Engineer: The target is a cadherin-like domain-containing protein from Vibrio: NATDVENDNLTVSNVQLTDPNSGSITFNSGTGEWEFTPAPDYNGPVEITYTITDDGTTSGASDPKSVNGNASFNVTEVNDAPTTSEVVLSDIAEDSTAVEITQADLLANASDIENDTLMVSNVQLVDPSSGTLDFDNVTGTWSFTPAPGYNGKVDLTYDITDNGTTNGVSDPQTVSGTATFEVTEVNDAPVTSEVTLSSTEEDGDSLTITATELLSNASDPESDNLTV

The starting binder is this nanobody: QVQLVESGGSLVQPGGSLRLSCAASGRSVRSLEVGWFRQAPGKEREFVAAIRGGSDTTNYADSAKGRFTLSRDNTKNTVYLQMNSLKPDDTAVYYCAATLWYPLKFKESNFDYWGQGTQVTVSS

A model of the two together, with the target as the first chain:
């Protein structure tokens, strides 16, 4: 709060900070007010000094008198919440093995004005039918496995908490984060195994072989149509 | 409780090499942000290098880039700092530090666990 002096036949002058490292103080002649701006990252005591002068007279002649004043206040340390924006992770293929997601991945867009340290917690799938998400406390990472046959968007939500302080006391602040990626569809190659066809007799008859017979053990994991 | 024990500090000639070790216990080094700091006589402790737990991403102070290499051996639960092309200015006590948090900046106050330090002396 900047000092504000009511002028009841008094004027204030010589407003100065005792310690200029605490910030700056400026006068607005339009409003008659002083504005204090803290130095970057400053917290602690602020003291100002000033002179009060009256418009007094003695026997009809000007006779102003002055006195020096002091005022003090504190600039308090306040922890601000971290900020982030949606993280886009690398896409993975349908039916992939588990993919590892790290704290670094989820914090890619995070920042904190006080440069505090951050912790990610409460990582959840928005749609649990998209797969499974497990935390491995040995590695400190999350493992996502897509549900069998799933393709489409995967969204995560999580919390980001700092270890900040306010006035030297623990005051962690939290922001929500989101991350997204795609599980992409994959066309797998068909599989087949040996087909045993009917036997034919020697000496005469041709054997008719159909595409249906040759495809009898074939399959396609994506259920695509098969041709010979 | 994470405990860190440094080793490998010694006296070396300029241009020489040393490998420092930071053996961790109580927690896997894969889950820790592990850094090295150093403090020369009469100076403040300064950041040297750090390795990110899950991603193995390494970060180096300008004074260390190109000369120092971090690595991690998960089976021995140990982080190594390979120091090459050592100069007298590298003389310091080297400290291993760790945190379970994710530091946005590699400053002393962002690390929670500290070793006792190991002395590196590069003769002039």
């Amino acid at each position: 709060n900047a000092t504000d002096v009511e002028n009841d036949n008094l004027t204030v002058s010589n407003v100065q900070l005792t310690d200029p490292n605490s910030g700056s103080i400026t006068f607005n002649s339009g409003t008659g007010e002083w504005e204090f701006t803290p130095a970057p990252d400053y917290n602690g005591p602020v003291e100002i000094t000033y002179t009060i002068t009256d418009d007094g007279t003695t026997s009809g002649a000007s006779d102003p008198k002055s006195v020096n004043g002091n005022a003090s206040f504190n600039v308090t340390e306040v922890n601000d919440a971290p900020t982030t924006s949606e993280v886009v992770l690398s896409d993975i293929a349908e039916d992939s093995t588990a993919v590892e997601i790290t704290q670094a991945d989820l914090l890619a867009n995070a920042s904190d004005i006080e440069n505090d340290t951050l912790m990610v917690s409460n990582v959840q799938l928005v749609d649990p039918s998209s797969g499974t998400l497990d935390f491995d406390n040995v590695t400190g990472t999350w493992s996502f496995t897509p549900a069998p046959g799933y393709n489409g968007k995967v969204d995560l939500t999580y919390d980001i908490t700092d270890n900040g302080t306010t006035n030297g006391v623990s005051d962690p602040q939290t922001v929500s984060g989101t991350a997204t990626f795609e599980v992409t569809e994959v066309n797998d190659a068909p599989v087949t195994s040996e087909v045993t066809l009917s036997s034919t007799e020697e000496d005469g008859d041709s054997l008719t072989i159909t595409a249906t017979e040759l495809l009898s053990n074939a399959s396609d994991p994506e259920s695509d149509n098969l041709t010979v | 409780q994470v405990q860190l024990v440094e080793s490998g500090g010694s006296l070396v000639q300029p241009g020489g090499s040393l490998r420092l070790s930071c053996a961790a216990s109580g927690r896997s080094v894969r889950s820790l942000e592990v850094g090295w700091f150093r403090q020369a006589p009469g100076k403040e402790r300064e950041f040297v290098a750090a390795i990110r737990g899950g991603s193995d991403t390494t970060n180096y102070a300008d004074s260390a880039k190109g000369r120092f290499t971090l690595s991690r051996d998960n089976t021995k639960n140990t982080v190594y700092l390979q120091m090459n092309s050592l100069k007298p200015d590298d003389t310091a006590v080297y400290y291993c530090a760790a945190t379970l948090w994710y530091p946005l900046k590699f400053k002393e106050s962002n690390f929670d666990y500290w070793g006792q330090g190991t002395q590196v002396t590069v003769s002039s």

How does it sit?

Analyst: Mostly through CDR3. Numbering each chain sequentially, binder Trp101, Tyr102, Leu104, Lys105 and Asn110 cover a target surface that includes the Gln103–Leu107 helix, a loop and the strand at Leu118. In CDR1, Ser28 and Arg30 rest on target Val138 and Thr139. Nothing here is measured: the structures and all effects on binding are model predictions.

Engineer: The first step swaps P103L and L104I. Pro103 grazes target Thr117, and Leu104 lies against target Ser111, Asp112 and Leu118. What happens?

Analyst: The predicted effect is neutral, so the start remains the incumbent, our best so far. Ile104 keeps those contacts and adds a backbone hydrogen bond with target Asp116, while binder Leu100 gains one to target Gln103. The extra bonds bring no evident benefit.

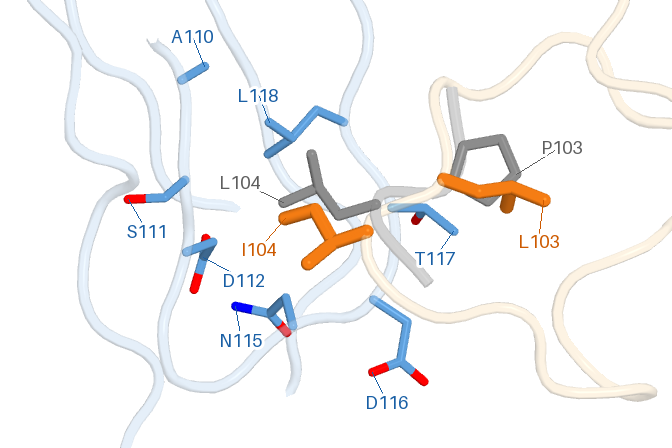
L104I and P103L near target Ser111, Asp112, Thr117 and Leu118, with old side chains gray, new ones orange and target residues blue. Dashes in these pictures mark polar contacts in a single prediction; only those that persist from model to model count as bonds in the text.

Engineer: What about S28G, S31N and Y102W? Ser28 contacts target Val138, Ser31 skims target Asn137 through Gly140, and Tyr102 sits against the helix, its backbone hydrogen-bonded to target Leu118.

Analyst: That comes out behind in the prediction and is dropped. The binder has no reliable placement. Tryptophan may be too bulky, but the three swaps can't be separated.

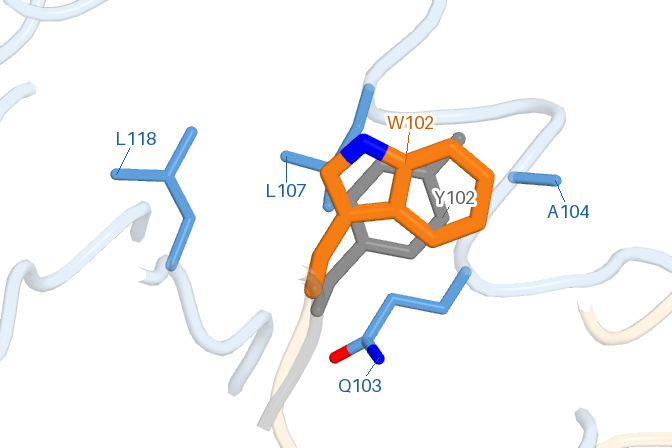
Y102W beside target Gln103, Ala104, Leu107 and Leu118.

Engineer: And L104V, at the leucine touching target Ser111, Asp112 and Leu118?

Analyst: It is predicted to destabilize the complex, so leucine stays. The binding mode becomes uncertain. Valine is one carbon shorter and perhaps fills the site poorly.

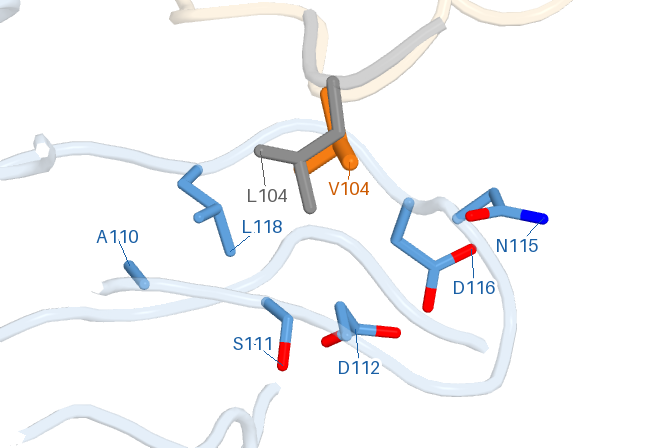
L104V near target Ser111, Asp112 and Leu118.

Engineer: Next are V34T and S55K. Val34 has no lasting target contact, and Ser55, in CDR2, brushes target Thr102 and Ala104.

Analyst: The predicted effect is positive, and both enter the incumbent. Lys55 leans on target Thr102 and forms a salt bridge with Asp105, while Thr34 still makes no steady contact. Charge pairing is a plausible reason, though neither swap appears alone.

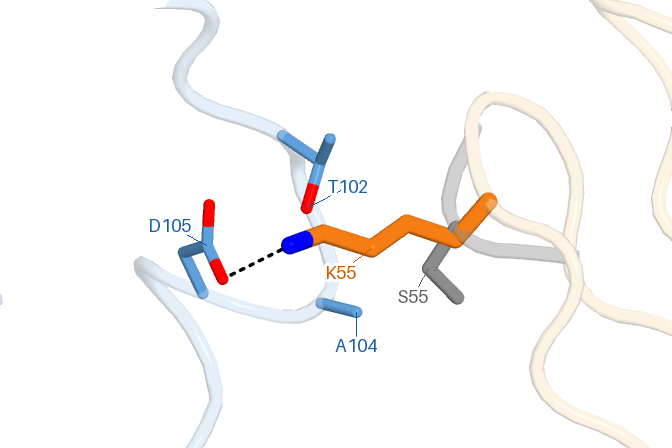
S55K beside target Thr102, Ala104 and Asp105.

Engineer: How does N110K fare? Asn110 rests on target Thr117.

Analyst: It comes out behind in the prediction, so Asn110 stays. Lysine only skims target Asn115, Asp116 and Thr117, apparently giving up a snug contact without finding another.

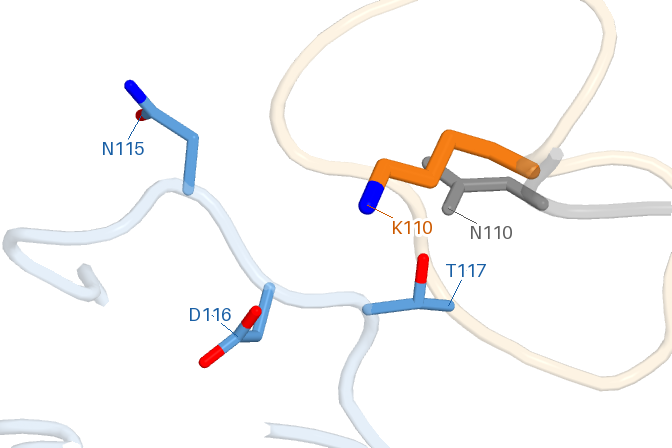
N110K near target Asn115, Asp116 and Thr117.

Engineer: Now S28N, G54A and K105I. Here Ser28 only grazes target Val138, Gly54 is loosely near target Glu100, Thr102 and Thr141, and Lys105 lies on target Asn115.

Analyst: The trio is predicted to stabilize the complex and becomes the incumbent. Asn28 settles onto Val138, Ala54 puts a methyl against Thr102, and Ile105 keeps the Asn115 contact. Closer packing may explain it, with no single swap taking credit.

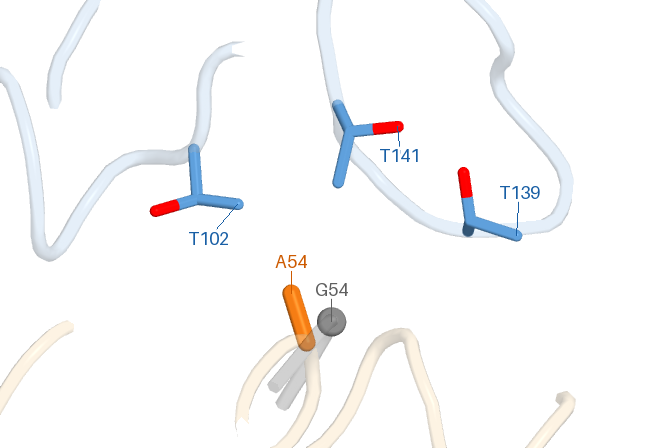
G54A near target Thr102, Thr139 and Thr141.

Engineer: What does P103V do, given proline's faint contact with target Thr117?

Analyst: It comes out ahead in the prediction and is kept. Valine hardly touches Thr117 either, but binder Tyr102 now packs against target Leu118 and loses a backbone hydrogen bond to Thr117. Removing proline's ring may let the loop reseat its neighbor.

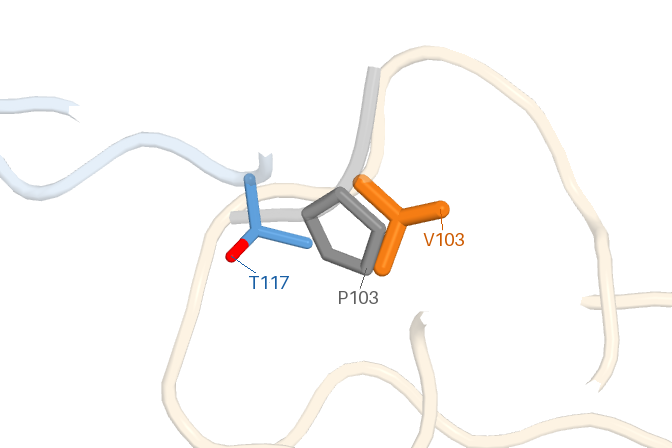
P103V beside target Thr117.

Engineer: Then R30L, W101R and Y102L. Arg30 contacts target Thr139 and pairs with Glu100. Trp101 spans target Thr117, Leu118, Met119, Asp162 and Asn163, and Tyr102 covers target Ala104, Leu107 and Leu118.

Analyst: The predicted effect is strongly negative, and the incumbent stands. No dependable pose emerges. Losing a salt bridge and two aromatic rings at once probably removes too much, though their shares are unknown.

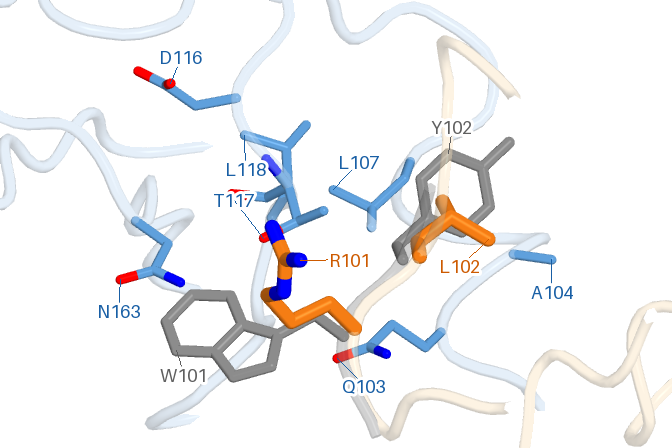
Y102L and W101R, overlaid on the earlier design's pose, near target Leu107, Thr117, Leu118 and Asn163.

Engineer: And L100E? Leu100 brushes target Gln103 and Met119.

Analyst: The prediction is essentially unchanged, so leucine remains. Glutamate brushes the same residues, suggesting a peripheral position that can tolerate a charge.

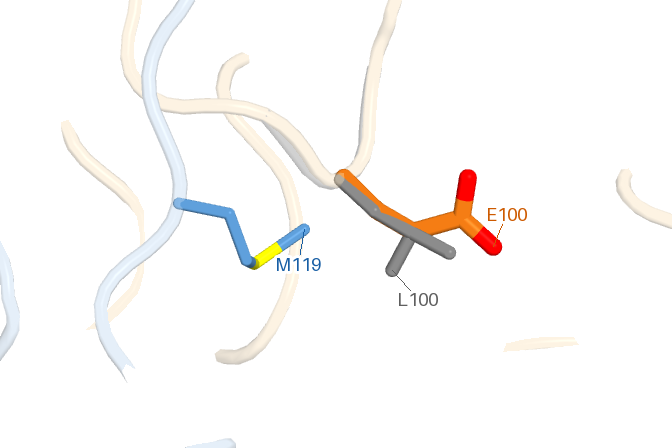
L100E beside target Met119.

Engineer: N110K comes up again, on the current incumbent. Asn110 still rests on target Thr117.

Analyst: This time it is predicted to stabilize the complex, and it is adopted. Lys110 holds Thr117 and hydrogen-bonds to the backbone of target Asn115. The binder has since lost Pro103 and the positive Lys105, among other changes, which may let this lysine settle. The same swap can depend on its surroundings.

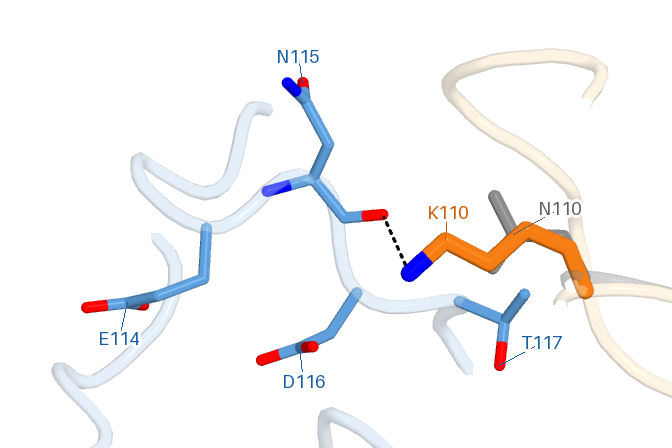
N110K near target Glu114, Asn115, Asp116 and Thr117.

Engineer: What if K110L replaces that lysine, with its contacts to target Asn115 and Thr117?

Analyst: The predicted effect is negative, so lysine stays. Leucine keeps the Thr117 contact but cannot donate a side-chain hydrogen bond, which likely accounts for the loss.

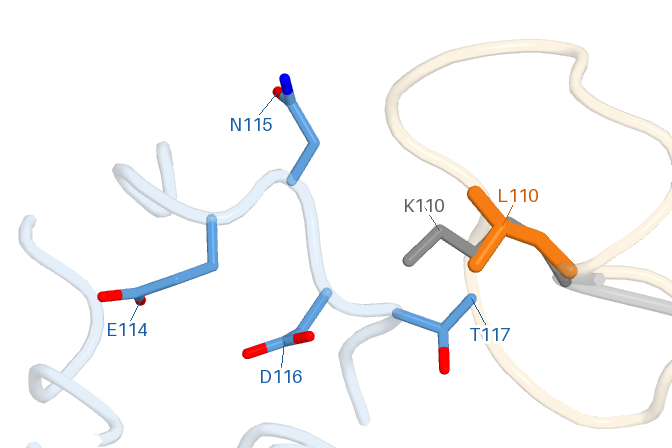
K110L near target Asn115 and Thr117.

Engineer: How about I105G, where isoleucine lies on target Asn115?

Analyst: It comes out far behind in the prediction and is discarded. Glycine scarcely reaches Asn115, and a new salt bridge from binder Lys110 to target Asp116 doesn't compensate. Lost packing and a floppier loop are both plausible causes.

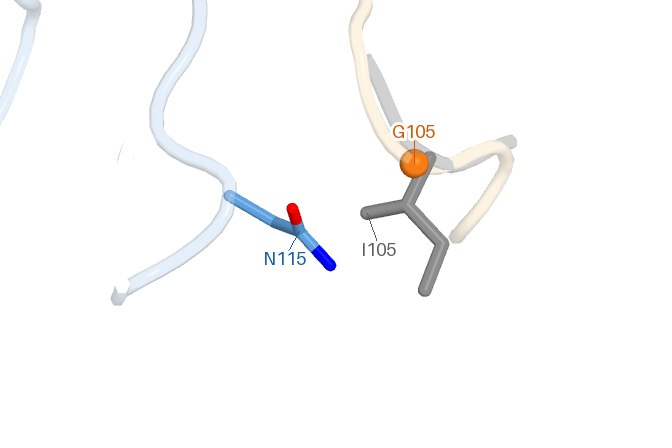
I105G beside target Asn115.

Engineer: And L104Y? Leu104 now nestles among target Ser111, Asp112, Asn115 and Leu118.

Analyst: It is predicted to destabilize the complex severely, so the incumbent holds. The pose can't be trusted. With valine also behind, the site seems to need an aliphatic side chain of about leucine's size.

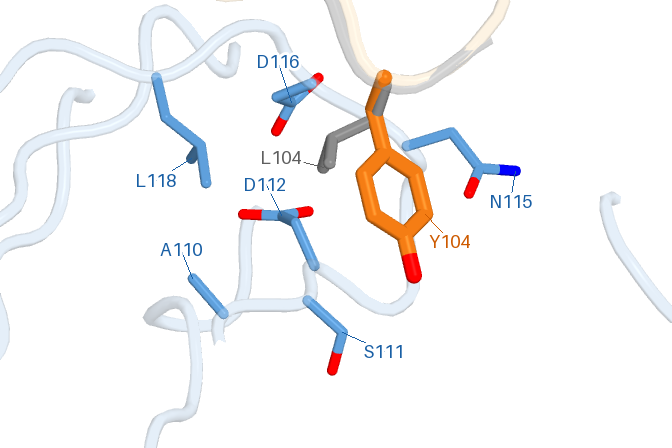
L104Y among target Ser111, Asp112, Asn115 and Leu118.

Engineer: What does I105L do to isoleucine's contact with target Asn115?

Analyst: The two come out level in the prediction, and isoleucine stays. Leucine covers Asn115 too, so bulk seems to matter more than branching.

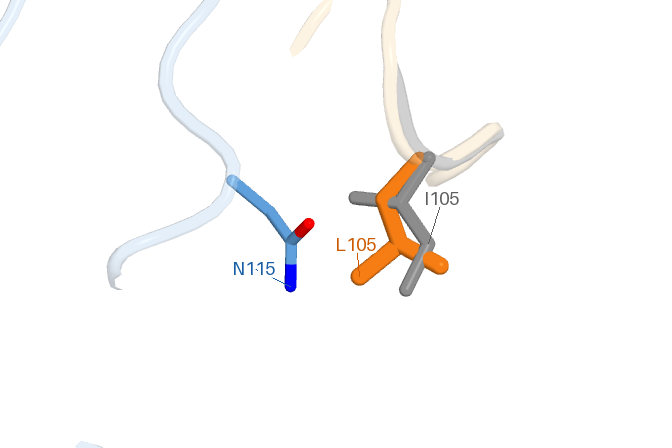
I105L beside target Asn115.

Engineer: Now K55L, Y102F and L104H. Lys55 pairs with target Asp105, Tyr102 contacts the helix and target Leu118, and Leu104 fills its site along the target loop.

Analyst: The predicted effect is heavily negative, and none is kept. The binder lacks a convincing placement. A salt bridge and a hydroxyl go while a polar ring replaces leucine, so this doesn't show whether phenylalanine alone is tolerated.

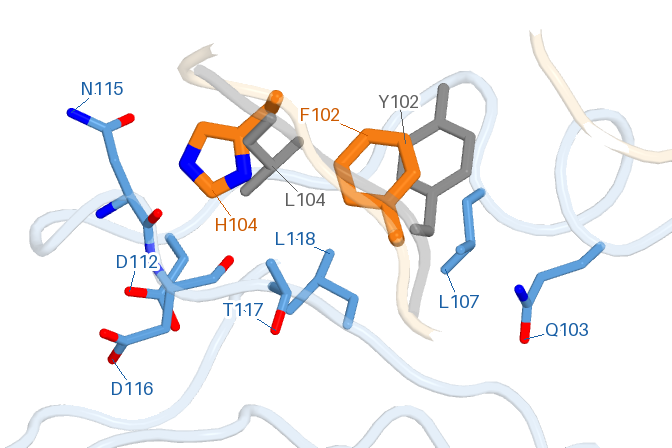
Y102F and L104H, overlaid on the earlier design's pose, near target Gln103, Leu107, Asp112 and Leu118.

Engineer: And Y102G alone? Tyr102 touches target Gln103, Ala104, Leu107 and Leu118, with its backbone bond to Leu118.

Analyst: It comes out far behind in the prediction, so tyrosine stays. The pose is again uncertain. Glycine could still make the backbone bond, which suggests the side chain is needed to pack there or steady the loop.

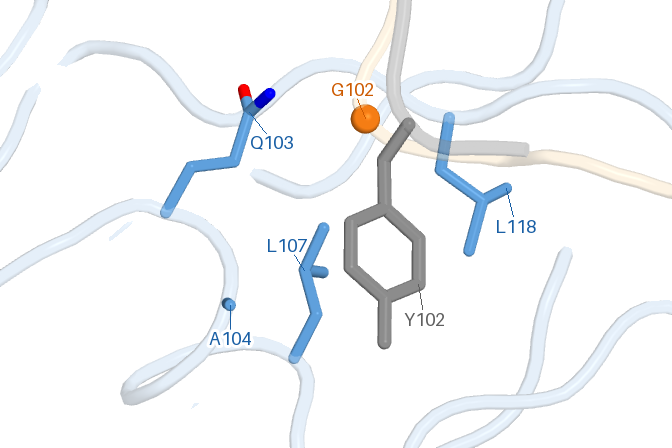
Y102G, overlaid on the earlier design's pose, near target Gln103, Ala104, Leu107 and Leu118.

Engineer: Which design is best overall?

Analyst: The one carrying S28N, V34T, G54A, S55K, P103V, K105I and N110K. It comes out far ahead of the start in the prediction, with a confidently modelled interface: QVQLVESGGSLVQPGGSLRLSCAASGRNVRSLETGWFRQAPGKEREFVAAIRGAKDTTNYADSAKGRFTLSRDNTKNTVYLQMNSLKPDDTAVYYCAATLWYVLIFKESKFDYWGQGTQVTVSS

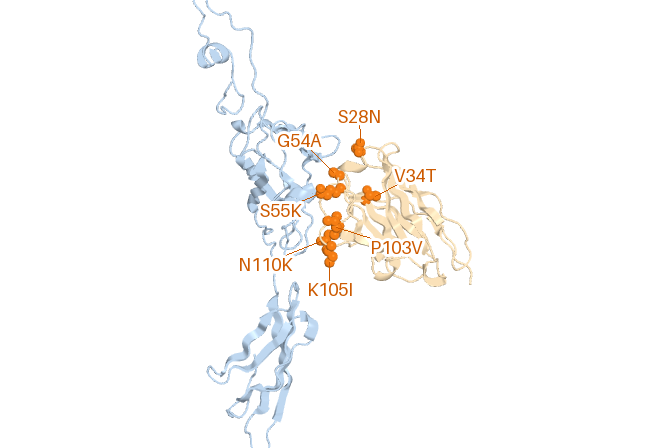
The whole final complex, target pale blue and binder pale orange, with side chains that differ from the start as orange spheres.

Engineer: So what does this target want from a binder?

Analyst: The predictions favor a CDR3 core around target Leu118: Trp101 spread over the strand, Tyr102 against the helix, and a leucine-sized aliphatic at 104. Trp101's role rests mainly on its contacts, since it is never swapped alone. They also favor valine over proline at 103, isoleucine or leucine at 105 against target Asn115 and, in that setting, Lys110 bonding to the Asn115 backbone.

At the rim, the favored design pairs Arg30 and Lys55 with target Glu100 and Asp105, and rests Asn28, Ser31 and Ala54 on target Val138, Thr139 and Thr102, though none of these is isolated. The predictions argue against glycine at binder 102 or 105, valine or tyrosine at 104, leucine at 110, and replacing several core residues at once.